Design review: a nanobody against a Dam-replacing protein HTH domain

The target is a Dam-replacing protein HTH domain-containing protein from an Actinomycetes bacterium, possibly just one domain of it.

Target sequence: MPVTSPREAVLAVLGDAGEPIHWTVIQDRALRAGYLDPFEEPDVRGTVLRALRALVAEGLVVKTETGVYALA

Starting nanobody (VHH): QVKLEESGGGSVQAGGSLRLSCAASGHIYDINMMGWFRQVPGKEREGVARILVGSGLIWYADSVRDRFTISQDNAKNTVYLQMNSLKLEDTAIYYCTLISGDYDDDDDAVDVWGQGTQVTVSS

Modelled complex:
């Protein structure tokens, strides 16, 4: 039951959104799209937030305000 | 500290029903997700059912779909697992799980597992 990596899941959701969105929306959409499997990723919140922080550090995502992220 | 209290486990004949409850207590603020995993001794733990508390989105393992129903109460601190048409293969230790954390994006998530409750299905 393979799923998209957390990094790819976050990027896919942000790409489809086309605007800044809250990490909870990113989590919800990734789960609804099947990009994340909550049985393979028991700590879904932590997984999403860690991916976001890594992508921000890499310059691929920007944090526009508390909890809100967009593609760079 | 956050504690999870599972109840409702026990022994039942195949075809019977049980209802598990899981109540969270302690320093809980925002609950993100609650649900159930199970483990047969000597095997890897597997997902059973989870609910995303805010949106109400639910996942079931294929093996329990249409037989088990997860639900939450008004307080959002308690979830139930209604297990109908129980089979021998449902025998396992059932663990309640909870993820909570601030709506902000800091790392104060609480990832808690209960002590487990035994469900035994006999023929």
């Amino acid at each position: 039951m393979p799923v998209t990596s957390p990094r790819e899941a976050v990027l896919a959701v942000l790409g489809d959104a086309g605007e800044p969105i809250h990490w909870t929306v990113i989590q919800d959409r990734a789960l609804r799209a099947g990009y994340l499997d909550p049985f393979e990723e028991p700590d879904v919140r932590g997984t999403v937030l860690r991916a976001l922080r890594a992508l921000v550090a890499e310059g691929l995502v920007v944090k526009t305000e508390t909890g809100v992220y967009a593609l760079a | 500290q956050v504690k999870l209290e599972e109840s409702g486990g026990g022994s039942v004949q195949a075809g019977g029903s049980l209802r598990l409850s899981c109540a969270a207590s302690g320093h809980i603020y925002d609950i993100n997700m609650m649900g159930w995993f199970r483990q047969v001794p000597g095997k890897e733990r597997e997902g059973v059912a989870r609910i995303l508390v805010g949106s109400g989105l639910i996942w079931y393992a294929d093996s329990v779909r249409d037989r088990f129903t997860i639900s939450q109460d008004n307080a959002k601190n308690t979830v139930y697992l209604q297990m109908n048409s129980l089979k021998l293969e449902d025998t396992a230790i059932y663990y309640c799980t909870l993820i909570s954390g601030d709506y902000d994006d800091d790392d104060d998530a609480v990832d808690v597992w209960g002590q487990g409750t035994q469900v035994t299905v006999s023929s």

The target's site combines a hydrophobic patch (Leu31, Pro38, Phe39, Pro42, Val44), the neighboring charges of Asp43 and Arg45, and a region around Trp23, Lys63 and Tyr69. Numbering is sequential along each chain, not by antibody convention. Structures and binding outcomes alike are computed, and none is measured. Each mutant edits the current lead, initially the starting nanobody.

1. Asp102→Glu and Asp105→Phe alter CDR3. Asp102 grazes the target, while Asp105 salt-bridges to target Lys63 and hydrogen-bonds to target Arg53, Gly67 and Tyr69. The bottom line is poorer predicted binding. No reliable pose emerges, but phenylalanine cannot supply the aspartate's polar bonds, a plausible cost.

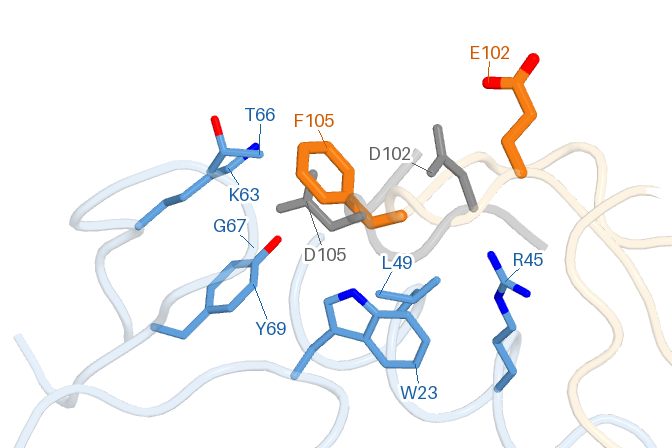
Asp105→Phe and Asp102→Glu near target Trp23, Lys63 and Tyr69, with old side chains gray, new ones orange and target residues blue. Dashes in these pictures mark polar contacts in a single prediction; a bond that most other predictions lack is treated as absent in the text.

2. Leu57→Glu, Asp105→Ile and Asp107→Tyr come together. Leu57 rests against target Arg32, Asp105 pairs with target Lys63, and Asp107 brushes target Arg53. With these edits, the binder is predicted to grip worse. Its placement is uncertain, though losing the Asp105 carboxylate is again a suspect.

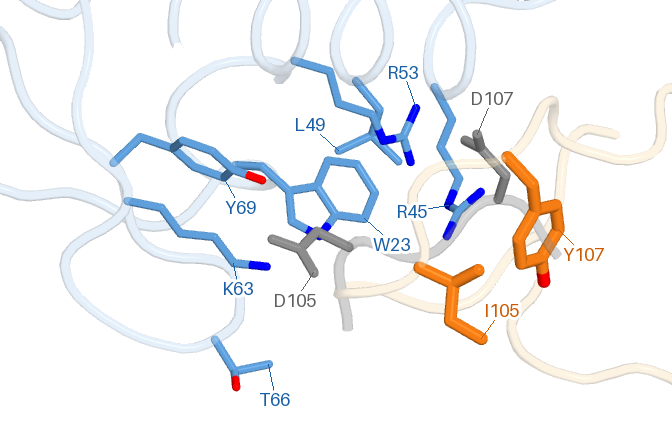
Asp105→Ile and Asp107→Tyr, overlaid on the earlier pose, near target Arg53, Lys63 and Tyr69.

3. Leu52→Tyr and Tyr103→Ile change two packing residues. Leu52 meets target Asp28 and Leu31; Tyr103 lies against target His22 and Thr24. When both edits go in, predicted affinity falls. The new contacts are unresolved, so crowding at 52 and lost aromatic packing at 103 both remain possible.

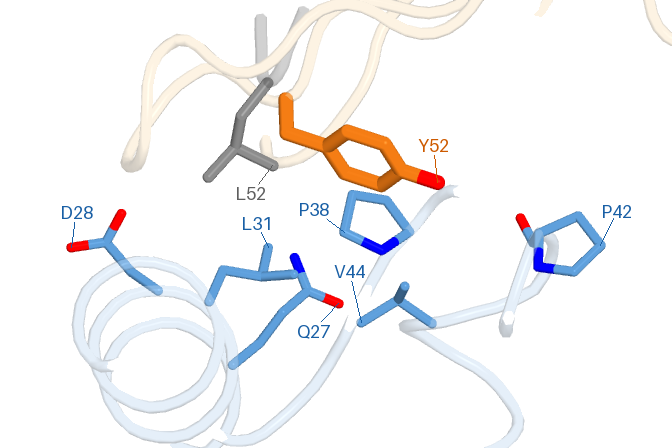
Leu52→Tyr near target Gln27, Asp28 and Leu31.

4. Asn32→Lys replaces a CDR1 residue hydrogen-bonded to target Gln27, and Leu52→Phe enlarges the side chain beside target Asp28 and Leu31. The prediction classes this mutant as affinity-reducing. It finds no dependable pose; either larger residue may fit poorly along this target helix.

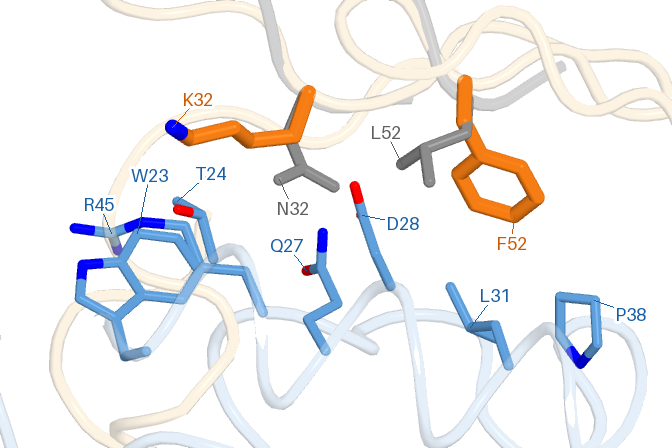
Leu52→Phe and Asn32→Lys, overlaid on the earlier pose, near target Gln27, Asp28 and Leu31.

5. Asn32→Lys now accompanies Trp59→Leu. Asn32 bonds to target Gln27, and Trp59, in CDR2, covers target Leu31, Pro38 and Phe39. With both installed, the binder is expected to prove inferior. The geometry is uncertain, but leucine offers less surface than tryptophan and may leave the hydrophobic patch exposed.

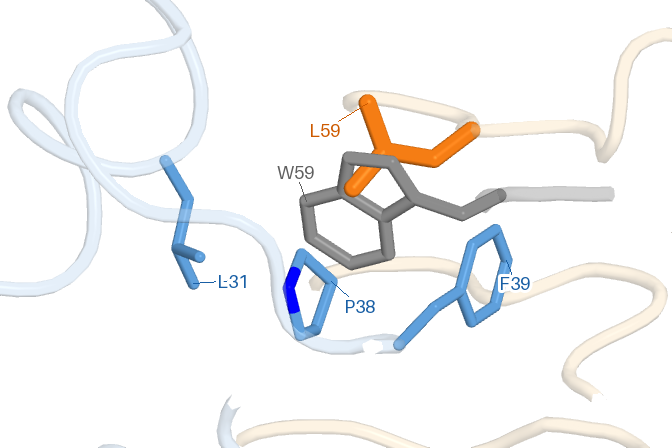
Trp59→Leu near target Leu31, Pro38 and Phe39.

6. Arg50→Lys comes with Ser55→Tyr and Asp107→Tyr. Arg50, in CDR2, lies on the target's Pro38, Phe39 and Pro42 and hydrogen-bonds to both proline backbones; the other two make only glancing contact. The combination is predicted to be unfavorable for binding. No clear pose results, though lysine may be unable to bridge two carbonyls as arginine can.

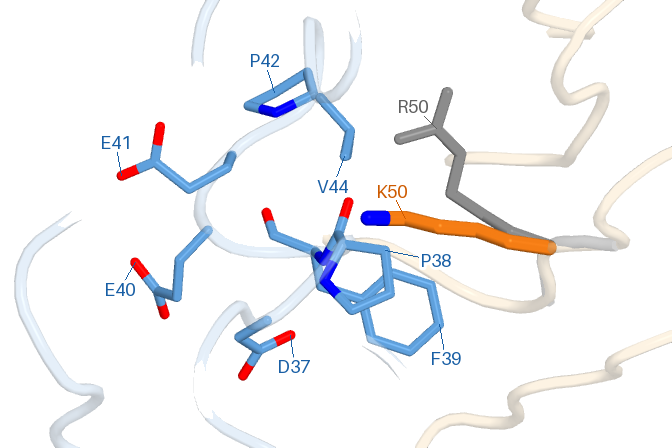
Arg50→Lys, overlaid on the earlier pose, near target Pro38, Phe39 and Pro42.

7. Ser55→Ile, Leu57→Asp and Asp104→Thr span two loops. Ser55 skims target Asp28 and Arg32, Leu57 leans on that arginine, and Asp104 touches target Thr66 while its backbone bonds to target Trp23 and Arg45. The net result is poorer computed binding. There are no trustworthy contacts to explain it.

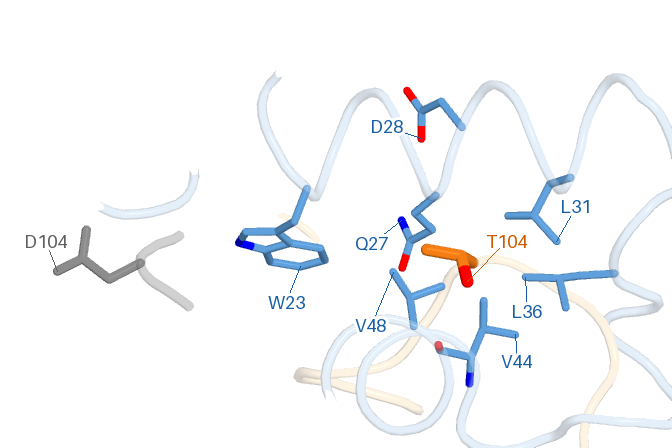
Asp104→Thr, overlaid on the earlier pose, with target Trp23, Gln27 and Val44.

8. Asn32→Phe and Leu57→Val change the partners of target Gln27 and Arg32, respectively. With this pair, the modelled grip weakens. The pose is unsettled, but the Gln27 hydrogen bond may matter: phenylalanine's side chain cannot make it, and the Lys32 mutants also fare worse.

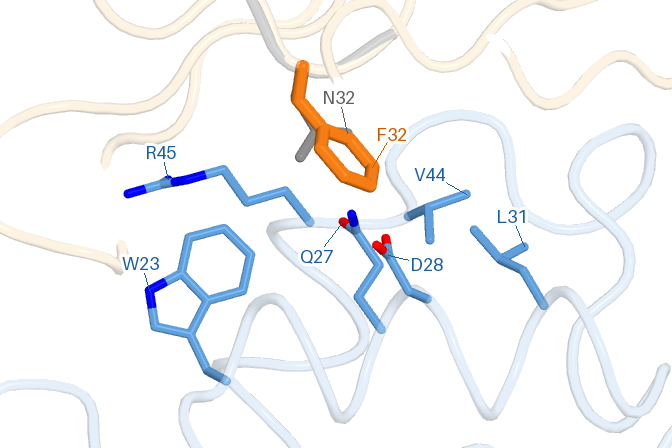
Asn32→Phe, overlaid on the earlier pose, near target Trp23, Gln27 and Leu31.

9. Leu57→Ser, Gly101→Asp and Asp104→Ser are combined. Leu57 contacts target Arg32, Gly101 just reaches target Arg45, and Asp104 sits against target Thr66. When these enter the binder, expected affinity drops. No convincing complex forms in the model, leaving the cause open.

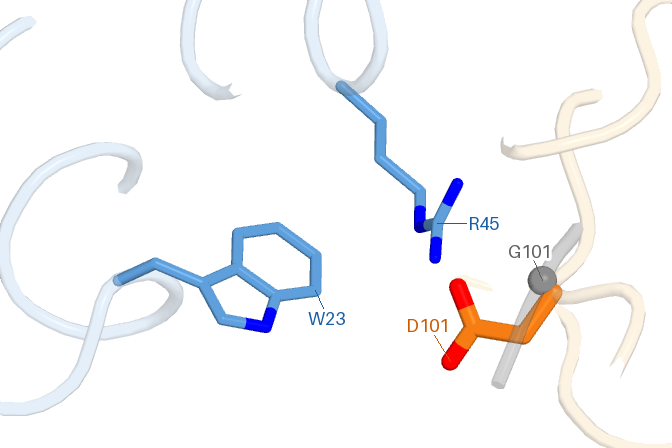
Gly101→Asp, overlaid on the earlier pose, near target Trp23 and Arg45.

10. Met33→Phe alters a CDR1 residue lying on target Pro38 and Val44, and Ile58→Thr a CDR2 residue without consistent target contact. The mutant is classed as affinity-enhancing in the prediction and becomes the current lead. Phe33 meets target Leu31 and Val44, and binder Ile31 picks up target Trp23 and Thr24, although some contacts disappear, including the bond from binder Asn32 to target Gln27. The ring probably fills the hydrophobic patch better, but Thr58 could contribute indirectly.

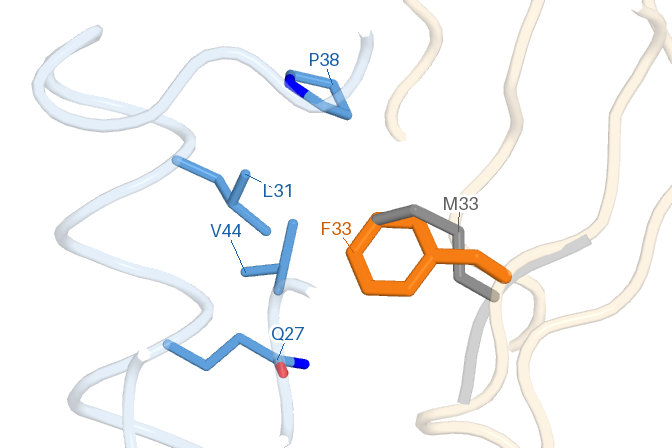
Met33→Phe near target Leu31, Pro38 and Val44.

11. Gly54→Arg joins the CDR3 edits Ile99→Asp and Ser100→Leu. In the current lead, Gly54 has no stable partner, Ile99 rests on target Pro42, and Ser100 brushes target Arg45. With all three installed, the binder is predicted to be superior, and they carry forward. Asp99 hydrogen-bonds to the backbone of target Val44 and Arg45, Arg54 reaches target Thr24, and Leu100 stays marginal. Binder Asn32 regains its bond, while binder Ile31 loses its packing. Backbone amides at the start of a helix suit a carboxylate, which may outweigh repulsion from target Asp43, though Asp99 is not tested alone.

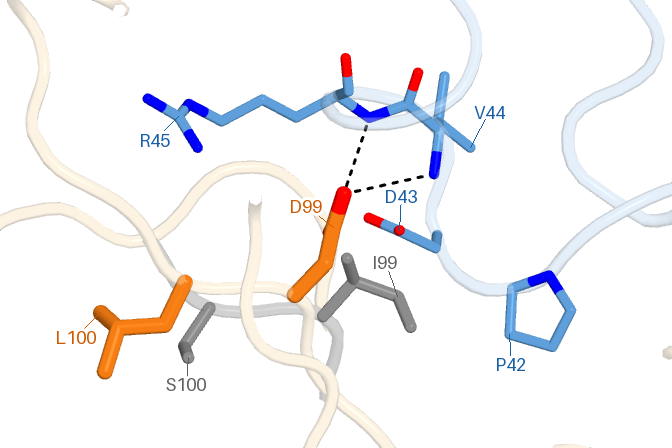
Ile99→Asp and Ser100→Leu near target Asp43, Val44 and Arg45.

12. Asp99→Ile reverts the residue bonded to the backbone of target Val44 and Arg45, and Asp106→Glu lengthens one now salt-bridged to target Lys63. The pair is computed to be strongly unfavorable for binding. No firm pose remains. Losing the Asp99 bonds is a likely cause, although Glu106 may share the blame.

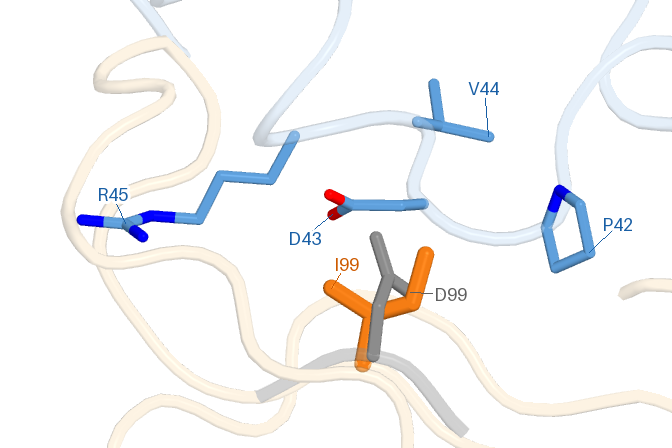
Asp99→Ile, overlaid on the earlier pose, near target Asp43, Val44 and Arg45.

13. Leu52→Phe and Arg54→Tyr add rings to CDR2. Leu52 now only skims target Gln27, Asp28 and Leu31, while Arg54 contacts target Thr24. The bottom line is much poorer predicted binding. Phe52 settles against target Gln27 and Asp28, but Tyr54 hardly engages, and binder Arg50 and Trp113 lose their packing against target Pro42. Extra bulk may tilt the nanobody off that loop.

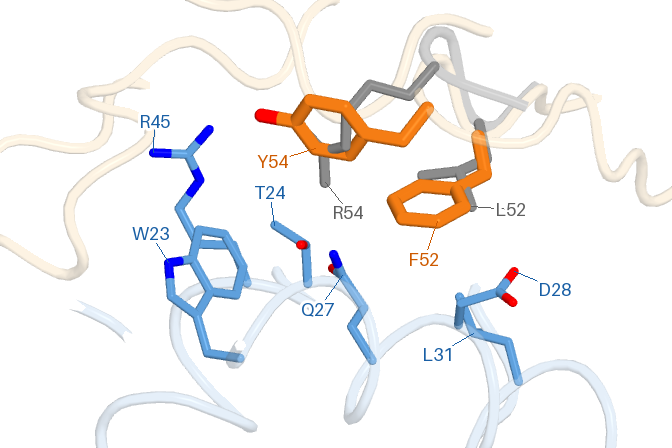
Leu52→Phe and Arg54→Tyr near target Thr24, Gln27 and Asp28.

14. Leu57→Arg changes the residue against target Arg32, and Asp111→Thr removes a CDR3 negative charge close to target Asp43. With these edits, the binder is predicted to grip better and becomes the current lead. Arg57 still lies against target Arg32 despite their like charges, and Thr111 lightly touches target Pro42 and Asp43. Relief of acid–acid repulsion is the simpler explanation, but the two effects are not separated.

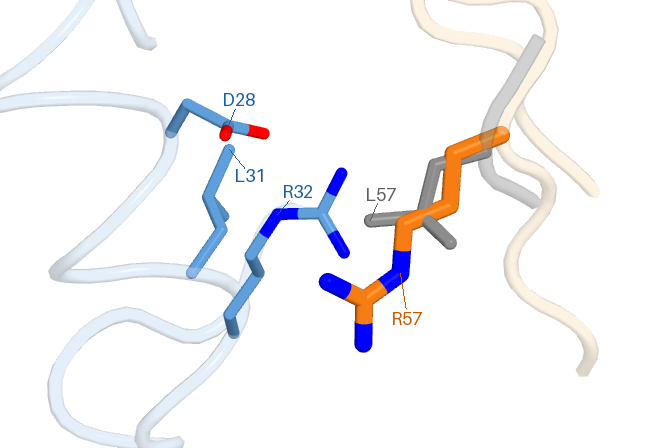
Leu57→Arg near target Asp28, Leu31 and Arg32.

15. Phe33→Met accompanies Asp99→Val. Phe33 covers target Leu31, Pro38 and Val44, and Asp99 holds the backbone of target Val44 and Arg45. When both are replaced, predicted affinity falls sharply. Met33 retains only target Pro38, Val99 makes faint contact, and a new bond from binder Thr111 to target Asp43 fails to compensate. Reduced packing and lost backbone bonds may both contribute.

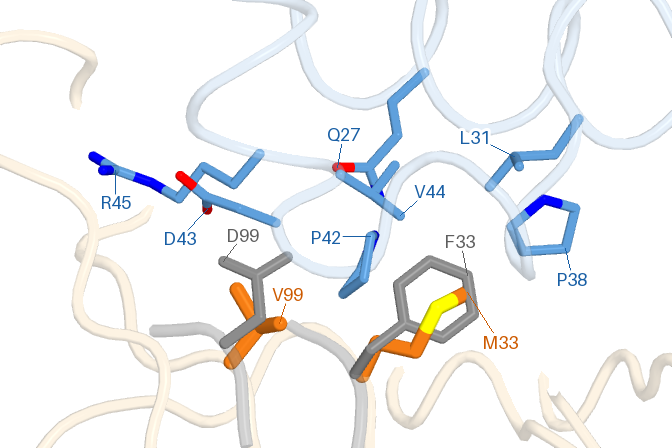
Asp99→Val and Phe33→Met near target Leu31, Pro38, Val44 and Arg45.

16. Arg57→Asp reverses the charge beside target Arg32, and Asp99→Trp replaces the partner of the target's Val44 and Arg45 backbone. The computed classification is strongly affinity-reducing. The pose is undetermined; any attraction gained at 57 is presumably outweighed by a bulky ring unable to accept those hydrogen bonds.

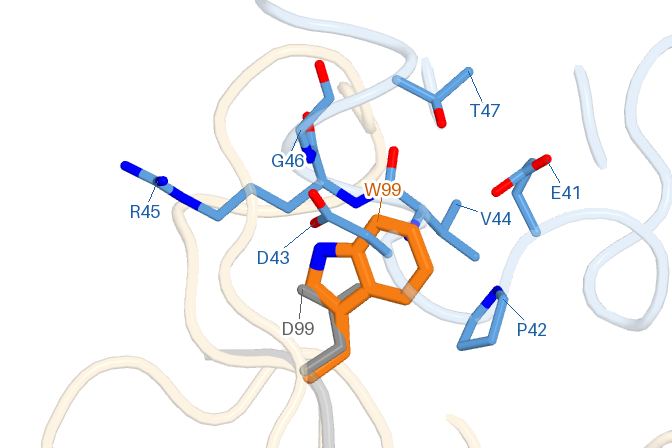
Asp99→Trp, overlaid on the earlier pose, near target Asp43, Val44 and Arg45.

17. Leu52→Arg, Asp99→Glu and Ala109→Leu arrive together. Asp99 bonds to the target backbone, whereas Leu52 and Ala109 only graze the surfaces around target Asp28 and Arg45, respectively. With these installed, the binder is expected to prove far inferior. No credible pose is found. Glutamate keeps the charge but may be too long, and either companion edit could also crowd the interface.

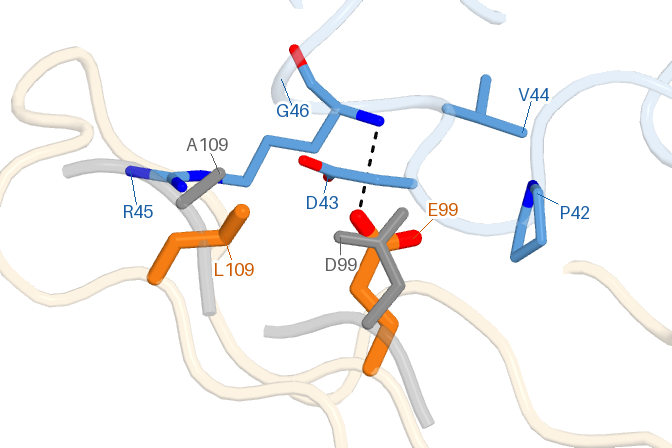
Asp99→Glu and Ala109→Leu near target Asp43, Arg45 and Gly46.

The best design overall is mutant 14, predicted to bind far better than the start. It carries Met33→Phe, Gly54→Arg, Leu57→Arg, Ile58→Thr, Ile99→Asp, Ser100→Leu and Asp111→Thr.

Final sequence: QVKLEESGGGSVQAGGSLRLSCAASGHIYDINFMGWFRQVPGKEREGVARILVRSGRTWYADSVRDRFTISQDNAKNTVYLQMNSLKLEDTAIYYCTLDLGDYDDDDDAVTVWGQGTQVTVSS

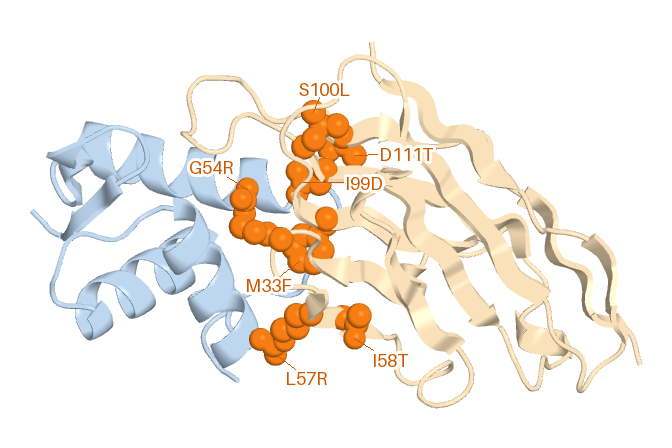
The final complex, with the target pale blue, the binder pale orange and side chains that differ from the start as orange spheres.

The predictions favor broad, largely aromatic coverage of the target's hydrophobic patch: binder Phe33 and Trp59 over target Leu31 and Pro38, with framework Phe37 and Trp113 against target Pro42. They also favor precise polar partners, with binder Arg50 on the target's proline carbonyls, a short carboxylate at 99 on the backbone of target Val44 and Arg45, binder Asn32 facing target Gln27, and binder Asp105 facing target Lys63 and Tyr69. Binder Tyr103 and Asp104 add packing, and a neutral residue at 111 appears preferable beside target Asp43.

The predictions disfavor replacing those polar partners, enlarging binder Leu52 or shrinking binder Trp59. Charge matching alone is a poor guide, since every mutant with an acid at 57, opposite target Arg32, fares worse. Because all edits come in combinations, each single-position preference remains an inference.